The target is a 122-residue sequence, possibly a single domain, from the Deleted in malignant brain tumors 1-like protein of Paramuricea clavata. Its binding site is made of loops and a short helical stretch, where hydrophobic side chains lie beside several aspartates.

Target sequence: MFLSEHSLAYSDLQIRLVNPKNNKTAGRVEIYHPSFGWGTVCGLPPWTIVEGGVVCRQLNFTGANATMWYKSPYGQGSGPTLLNNIKCTGNESYIWDCSQPGWNVYDSLCDDLDLDVGVDCY

Starting minibinder, 84 residues: SELRDLLIRISAEASEEFVEAVREGMRLALGRVKQGILISEEDIARIRRELEKFPQYADMANELLDAIRRMRERQKAEAAASNQ

Predicted structure:
């Protein structure tokens, strides 16, 4: 199992921004997890520019211009909600290293209120 | 959505205990809508009773209750339009 070793678990995870306008610097945040496939990130509790900045720097951008913790015009994510209740210090290299309750922890409000986060990176 | 914007603001400003009461109220109201069941006065009264446990957040509680009443009114209008 890849997840029993610390650094190999990271190599099995991926992150992307989904934007129908072919823009690579802004979009809905999605994460690939080998057990769950591609999924979304929920903005409960309030997702802020600190969390958005971690995502943007993880994607090799300088930082975040803006973030929204709801689906804007990018449509609904097709996979499960993989992370929620994320709180970062801002120093993390990977968004999944921020404080959070674990992968695929269910909260019906994430689906019902369409709280998929997005970022605009620079 | 109106509930999403409200949840964002309340989550940033209020105690975890009150935020959880708000979330439960939203889950109840949204659950009714998804099931095609009219949000009842009993539903609203139940939500109000839980929110009233936090009198320091009365303005926020009233904002949520007002939003839920608007959801109920939309349900009633949709039912009336479907009947003719």
């Amino acid at each position: 199992m890849f997840l029993s070793e610390h650094s190999l678990a990271y190599s099995d995870l991926q992150i992307r921004l989904v934007n129908p306008k072919n823009n690579k610097t802004a979009g809905r945040v999605e994460i690939y997890h080998p057990s769950f496939g591609w999924g979304t990130v929920c903005g409960l509790p309030p997702w802020t520019i600190v969390e958005g900045g971690v995502v943007c720097r993880q994607l090799n951008f300088t930082g975040a211009n803006a973030t929204m913790w709801y689906k804007s015009p990018y449509g609904q994510g097709s996979g499960p909600t993989l992370l929620n209740n994320i709180k970062c210090t801002g120093n993390e290299s990977y968004i999944w290293d921020c404080s959070q309750p674990g992968w695929n922890v269910y909260d019906s409000l994430c689906d019902d209120l369409d709280l998929d986060v997005g970022v605009d990176c620079y | 959505s109106e509930l999403r914007d409200l949840l964002i603001r309340i989550s940033a400003e209020a105690s975890e205990e009150f935020v959880e009461a708000v979330r439960e109220g939203m889950r109840l109201a949204l659950g009714r809508v998804k099931q095609g069941i009219l949000i009842s006065e009993e539903d609203i009264a139940r939500i109000r009773r839980e929110l009233e446990k936090f009198p320091q957040y009365a303005d926020m509680a009233n904002e949520l209750l007002d939003a839920i009443r608007r959801m109920r009114e939309r349900q009633k209008a949709e039912a009336a339009a479907s009947n003719q």

The starting binder meets this site with two helices. On helix 1, R4, I8 and S11 reach a patch that includes target P46, W69, Y70 and L115. On helix 2, R23, R27, L30 and K34 run along target D107, L109, D112 and L113.

None of these binders has been made or tested; all structures and binding effects are computed predictions. Each mutant is built on, and compared with, the best design so far, called the template.

## Mutant 1: M26F+R27K

Adding M26F+R27K to the binder is expected to make binding weaker. On helix 2 of the template, M26 grazes target L109, while R27 rests against that leucine and forms a salt bridge with target D107. The mutant cannot be placed reliably on the target. Lysine keeps the charge, so arginine's reach and shape may matter, or the phenylalanine may be too bulky.

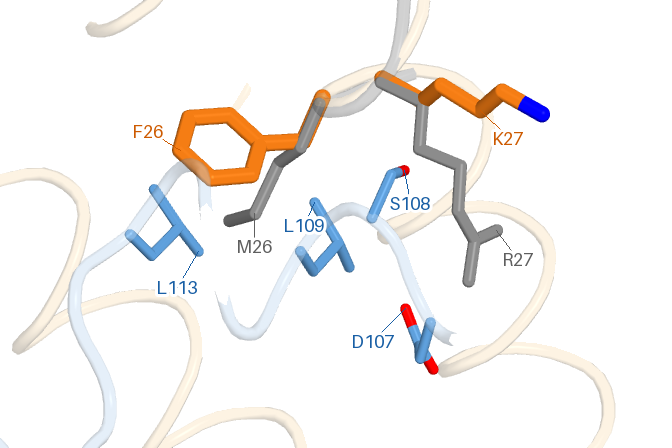
M26F+R27K overlaid on the template's pose, with old side chains gray, new ones orange, and target D107, S108, L109 and L113 blue. In every panel, a dashed line is a polar contact in that particular model; the text follows the consensus of the predictions, so the two can differ.

## Mutant 2: R4V+R23L

After R4V+R23L, the binder is predicted to bind more loosely. Binder R4 lies against target Y70 and L115 and hydrogen-bonds to the backbone of target L113; binder R23 touches target L109. Neither replacement has a dependable modelled position. Both are shorter and lack side-chain hydrogen-bond donors, which could explain the loss.

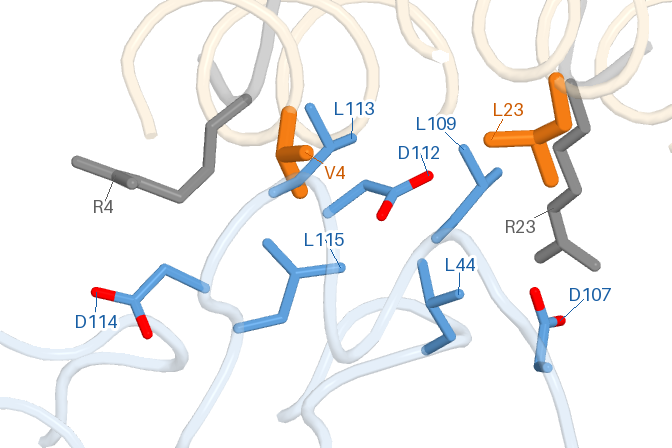
R4V+R23L overlaid on the template's pose near target L109, L113, D114 and L115.

## Mutant 3: L3F+I8T

L3F+I8T is worth a look, because it is predicted to leave binding about the same. On helix 1, F3 only brushes target L113, as L3 does. T8 keeps the isoleucine's contact with target W69 but gives up Y70. These positions seem to have some latitude, unless the two effects cancel. The starting design remains the template.

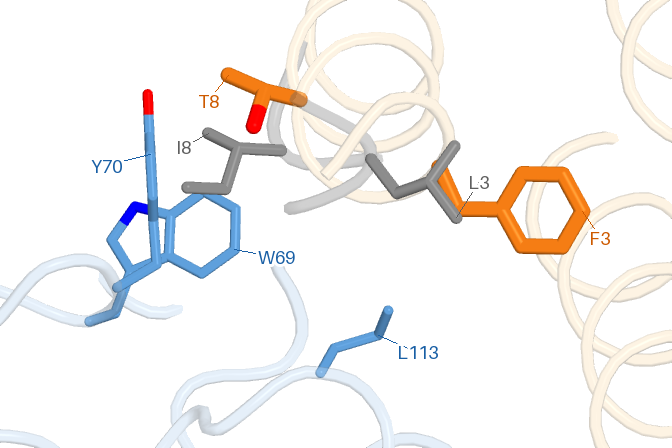
L3F+I8T with target W69, Y70 and L113.

## Mutant 4: L7E+K34L

Adding L7E+K34L is expected to weaken binding. Binder L7 sits at the edge of contact with target L44, L109 and L113, and binder K34 pairs with target D112. No clear bound arrangement emerges for the mutant. Plausibly, a carboxylate is poorly accommodated among leucines, and leucine at 34 cannot replace the salt bridge.

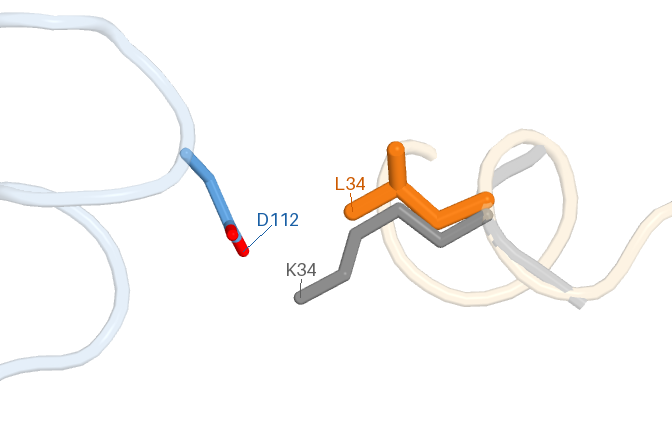
K34L overlaid on the template's pose beside target D112.

## Mutant 5: L3Y+L30Q

After L3Y+L30Q, predicted binding is looser. Both original leucines face target L113, L30 closely and L3 only marginally. The mutant's placement is uncertain, but bringing two polar groups toward a hydrophobic side chain may cost hydration without providing hydrogen-bond partners.

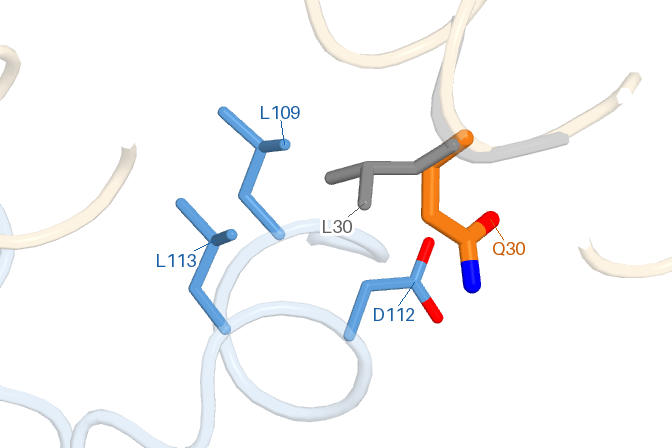
L30Q overlaid on the template's pose near target L109, D112 and L113.

## Mutant 6: A12F+A67V

A12F+A67V deserves a look, because it is predicted to improve binding greatly. On helix 1, A12 has no lasting target contact, whereas F12 reaches target P46, T48 and W69. Neighbouring binder S11 shifts from target P46 to P45. Position 67, on helix 4, stays out of the interface with either residue.

An aromatic ring offers a broad nonpolar face that suits proline and tryptophan, so F12 is the likelier source of the gain, though it is not tried alone. Both mutations enter the template.

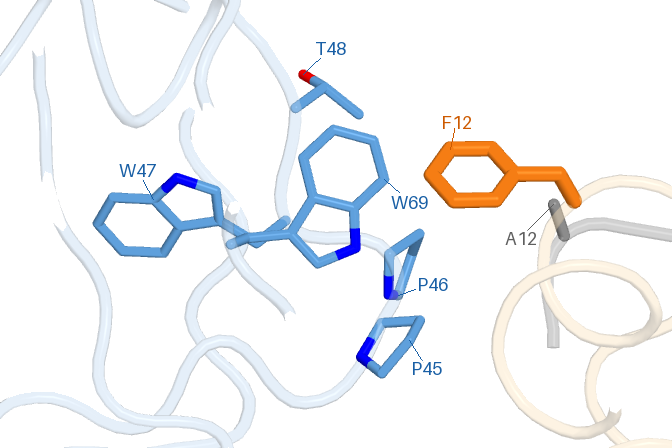
A12F with target P45, P46, W47, T48 and W69.

## Mutant 7: I8Y+R27W

Adding I8Y+R27W to the new template is expected to make binding much weaker. Binder I8 lies against target W69 and Y70, and R27 engages target D107 and L109. The mutant has no trustworthy pose. Tryptophan cannot form the salt bridge, and either large ring might crowd the interface.

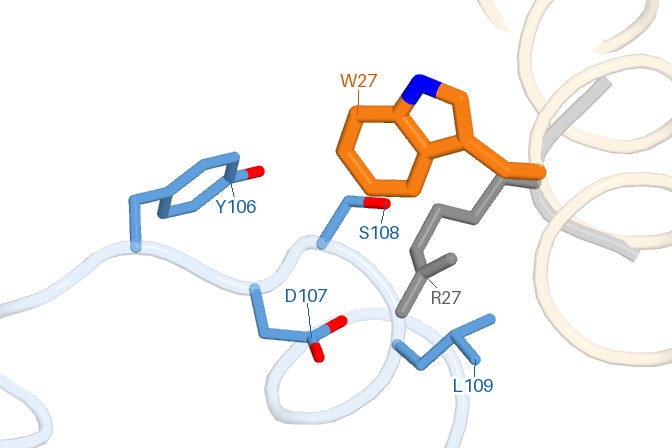
R27W overlaid on the template's pose near target Y106, D107, S108 and L109.

## Mutant 8: R4L+K34M

After R4L+K34M, the binder is predicted to bind far more loosely. In this template, R4 contacts target Y70, L113 and L115 and hydrogen-bonds to the backbone of L113 and D114, while K34 pairs with target D112. The new contacts cannot be read with confidence. Leucine and methionine retain hydrocarbon bulk but remove two positive charges facing an acidic stretch, a probable cause of the drop.

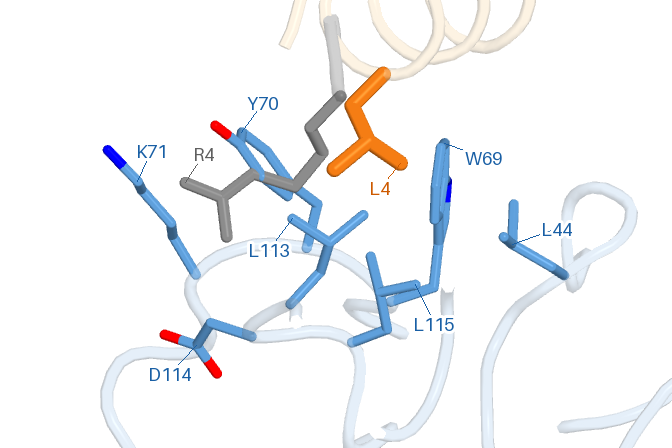
R4L with target Y70, K71, L113, D114 and L115.

## Mutant 9: S11M+L30I

S11M+L30I is of interest because it is predicted to impair binding. M11 extends the serine's contact with target P45 to L44 and P46, while I30 keeps target D112 but loses L113. Elsewhere, binder L7 gains target L44, R23 gains a salt bridge to target D107, and F12 loses target T48. The added contacts do not translate into a better design; perhaps the lost packing matters more.

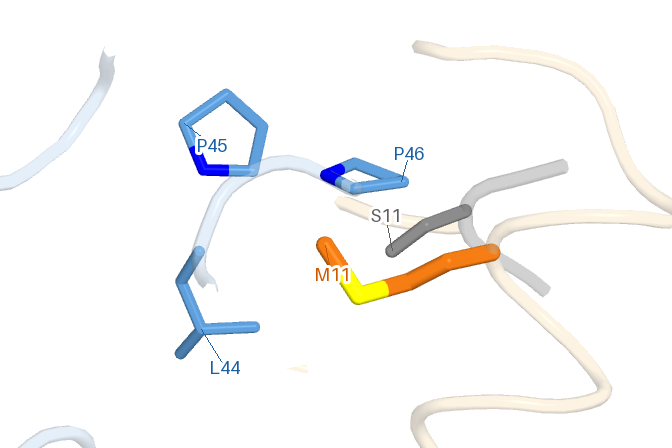
S11M with target L44, P45 and P46.

## Mutant 10: F12I+L30F

Adding F12I+L30F is expected to weaken binding sharply. The template's F12 covers target P46, T48 and W69, and L30 meets target D112 and L113. The mutant does not settle into a clear pose. Isoleucine may fall short of the surface the ring covers, and phenylalanine may not fit at 30.

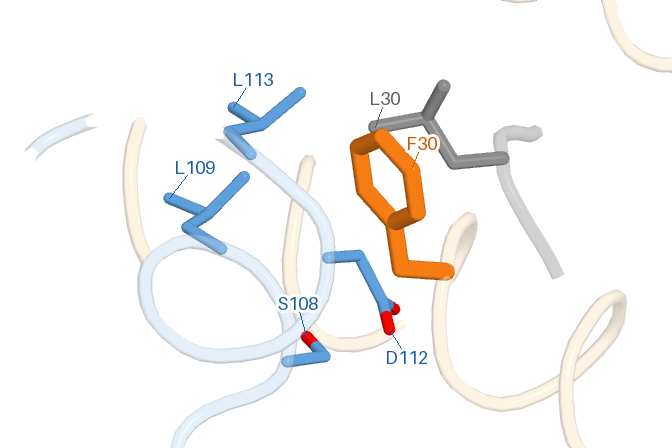
L30F with target S108, L109, D112 and L113.

## Mutant 11: S1D+R23Y

After S1D+R23Y, modelled binding is much looser. S1, at the binder's N-terminus, skims target L113. Binder R23 hydrogen-bonds to target N85 and leans on L109. With the mutant's position unresolved, the reasons are tentative: a rigid tyrosine may not follow arginine's path, and D1 adds negative charge near an acidic region.

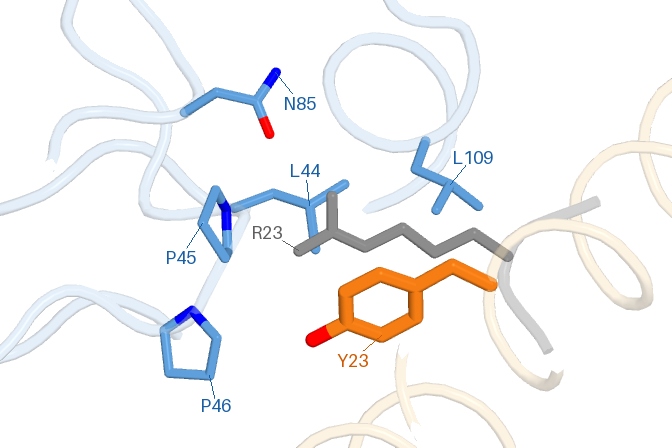
R23Y with target L44, P45, N85 and L109.

## Mutant 12: R23K+R32K

R23K+R32K is worth a look, because it improves predicted binding. K23 keeps the arginine's contacts with target N85 and L109, and adds packing against L44 and a hydrogen bond to the P45 backbone. Binder E16 now meets target K87, while F12 loses target T48. Position 32, also on helix 2, has no steady contact before or after.

Lysine's compact charged tip may fit between the target loops better than arginine's broad one, although the pair does not isolate that effect. Both mutations are carried forward.

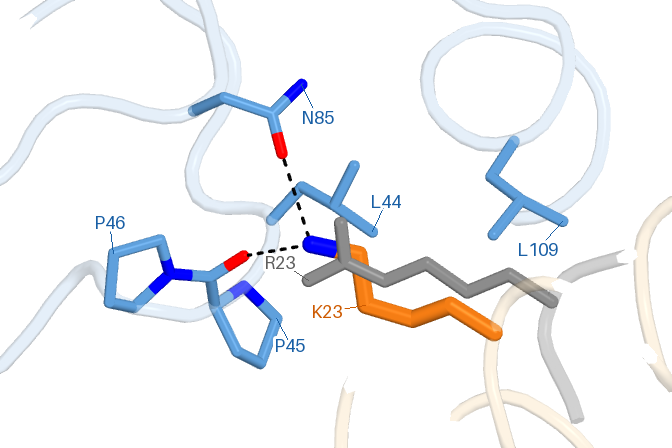
R23K with target L44, P45, P46, N85 and L109.

## Mutant 13: L30S+V33E

Adding L30S+V33E is expected to make binding tighter. In the current template, L30 only grazes target L109, D112 and L113. S30 sits against D112 and hydrogen-bonds to it. Binder M26 now packs against target L109, and K34 loses its packing with D112 but keeps the salt bridge. Position 33, further along helix 2, makes no steady contact either way.

A small hydroxyl plausibly serves the aspartate better than a loosely seated leucine, though E33 could contribute indirectly. This mutant becomes the template.

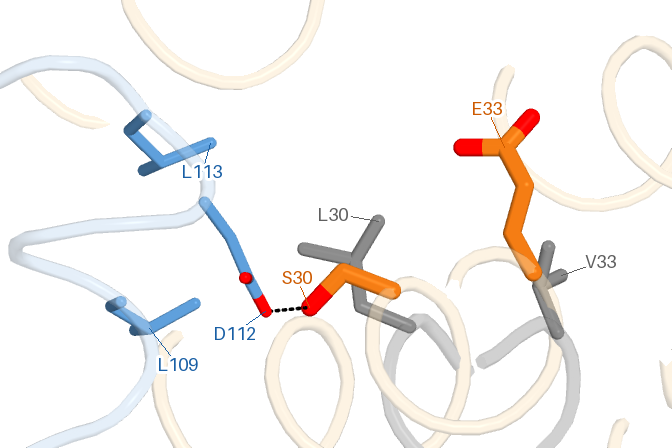
L30S+V33E with target L109, D112 and L113.

## Mutant 14: L7V+F12H

After L7V+F12H, the binder is predicted to bind more loosely. V7 preserves the leucine's contact with target P45. F12 rests on target T48 again in this template, but H12 finds no steady partner. The smaller, more polar ring is the more evident suspect.

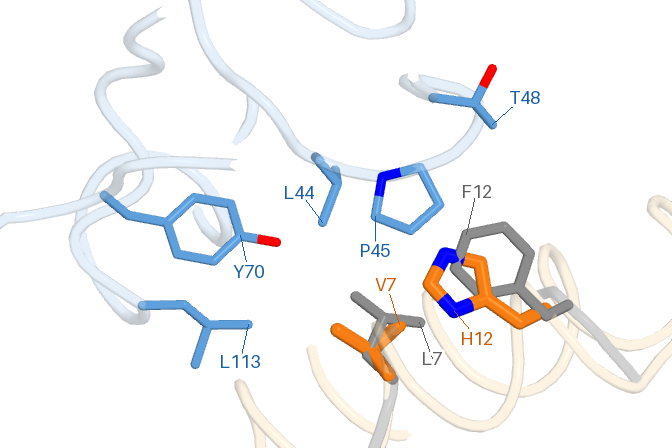
L7V+F12H with target L44, P45, T48, Y70 and L113.

## Mutant 15: F12L+R27H

F12L+R27H merits a look, because it is predicted to impair binding severely. L12 loses contact with target T48. H27 still touches target L109, adds S108, and hydrogen-bonds to D107 and S108, but the salt bridge is gone. Hydrogen bonds from a mostly neutral histidine apparently cannot offset the combined loss of the charge pair and the phenyl ring.

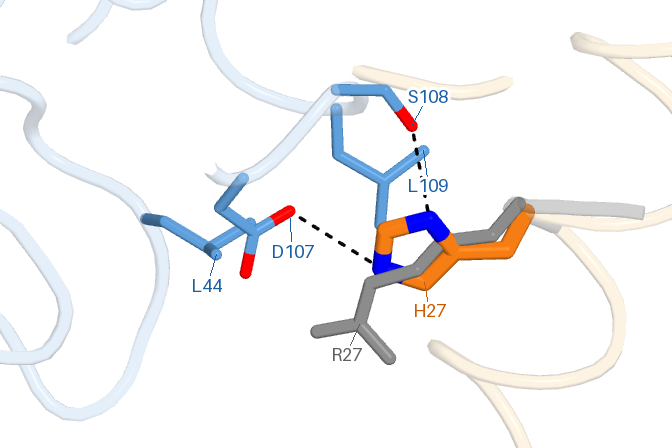
R27H with target L44, D107, S108 and L109.

## Mutant 16: R4W+L7F

Adding R4W+L7F is expected to make binding much weaker. Binder R4 lies along target K71 and L115 and hydrogen-bonds to the L113 backbone. W4 removes the like-charge pairing with K71 and contacts target L44 and L115, but forfeits that hydrogen bond. F7 meets target L44 in place of P45, and binder S30 loses its hold on target D112. Two bulky rings on helix 1 may therefore disturb the seating of helix 2 as well.

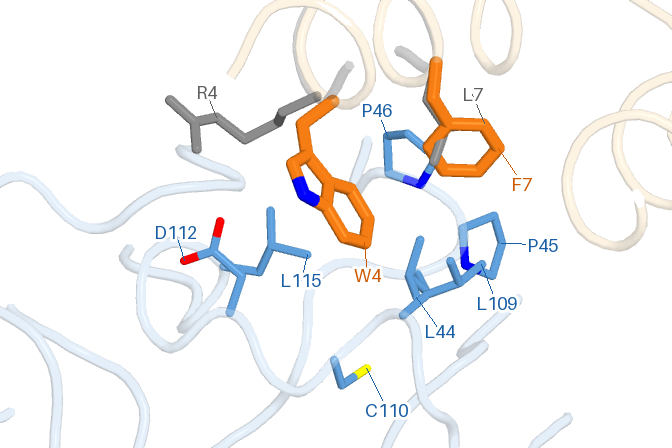
R4W+L7F with target L44, P45, D112 and L115.

## Mutant 17: K23Y+S30Y

After K23Y+S30Y, predicted binding is far looser. The template's K23 hydrogen-bonds to target P45 and N85, and S30 to target D112. The mutant yields no reliable complex. Tyrosine can also donate a hydrogen bond, but its hydroxyl sits on a large, rigid ring that probably cannot reproduce those geometries.

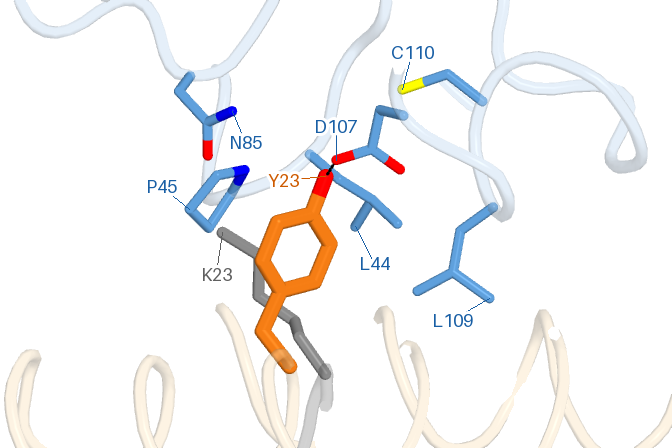
K23Y overlaid on the template's pose near target L44, P45, N85 and L109.

## Mutant 18: K23M+A45E

K23M+A45E is worth a look, because it greatly weakens predicted binding. M23 retains only target L109, losing L44 and the hydrogen bonds to P45 and N85. Binder position 45, on helix 3, has no steady target contact in either form. Methionine resembles lysine in length and flexibility, which points to the missing amino group, although an indirect effect of E45 is possible. The template is unchanged.

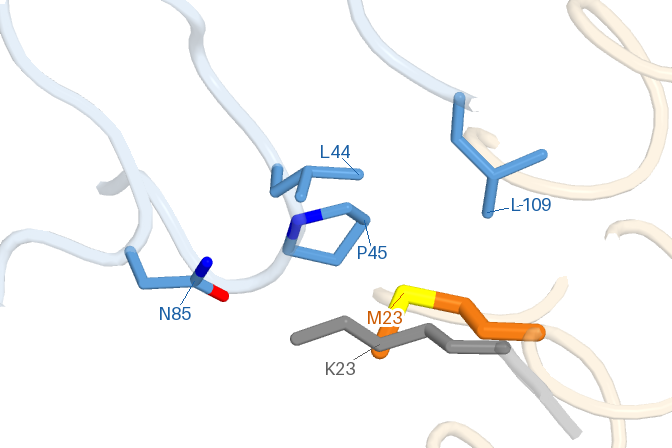
K23M with target L44, P45, N85 and L109.

## The resulting design

The best design overall is mutant 13, which carries A12F+R23K+L30S+R32K+V33E+A67V. It is predicted to bind far better than the starting binder, and its interface is modelled with confidence.

Final sequence: SELRDLLIRISFEASEEFVEAVKEGMRLASGKEKQGILISEEDIARIRRELEKFPQYADMANELLDVIRRMRERQKAEAAASNQ

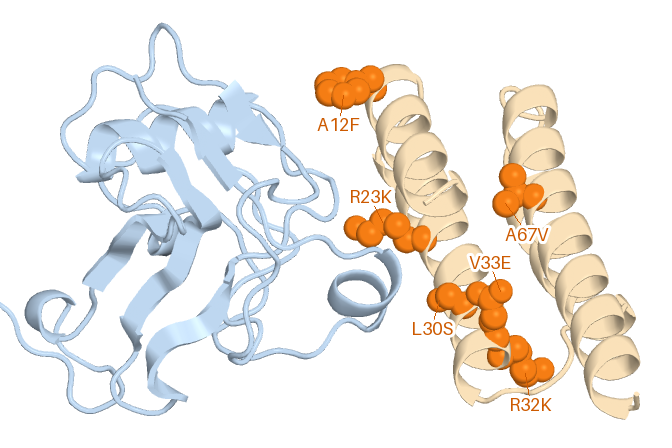
The whole final complex, with the target pale blue, the binder pale orange, and side chains that differ from the start as orange spheres.

## What the target wants

On binder helix 1, the predictions favor mostly nonpolar packing against the target: L3 on L113, L7 and S11 on P45, I8 on Y70, and F12 on T48. Phenylalanine is the preferred residue at 12, since designs with alanine, isoleucine, leucine or histidine there all fare worse. Position 4 favors arginine, which combines packing on target L115 with a hydrogen bond to the L113 backbone, despite the nearby target K71. Positions 3 and 8 appear to allow some variation.

On helix 2, the predictions favor well-placed polar groups. Binder K23 hydrogen-bonds to target P45 and N85, and a small S30 to target D112. Binder E16, R27 and K34 form salt bridges with target K87, D107 and D112, respectively. The long side chains of K23, M26 and R27 also cover target L109.

The predictions argue against trading the charged tips at 4, 23, 27 and 34 for neutral side chains, placing aromatic rings at 23, 27 or 30, or putting an acid at 7. Extra contacts alone do not guarantee a gain. Because every mutant changes two residues, these preferences remain inferences, firmest where several mutants agree.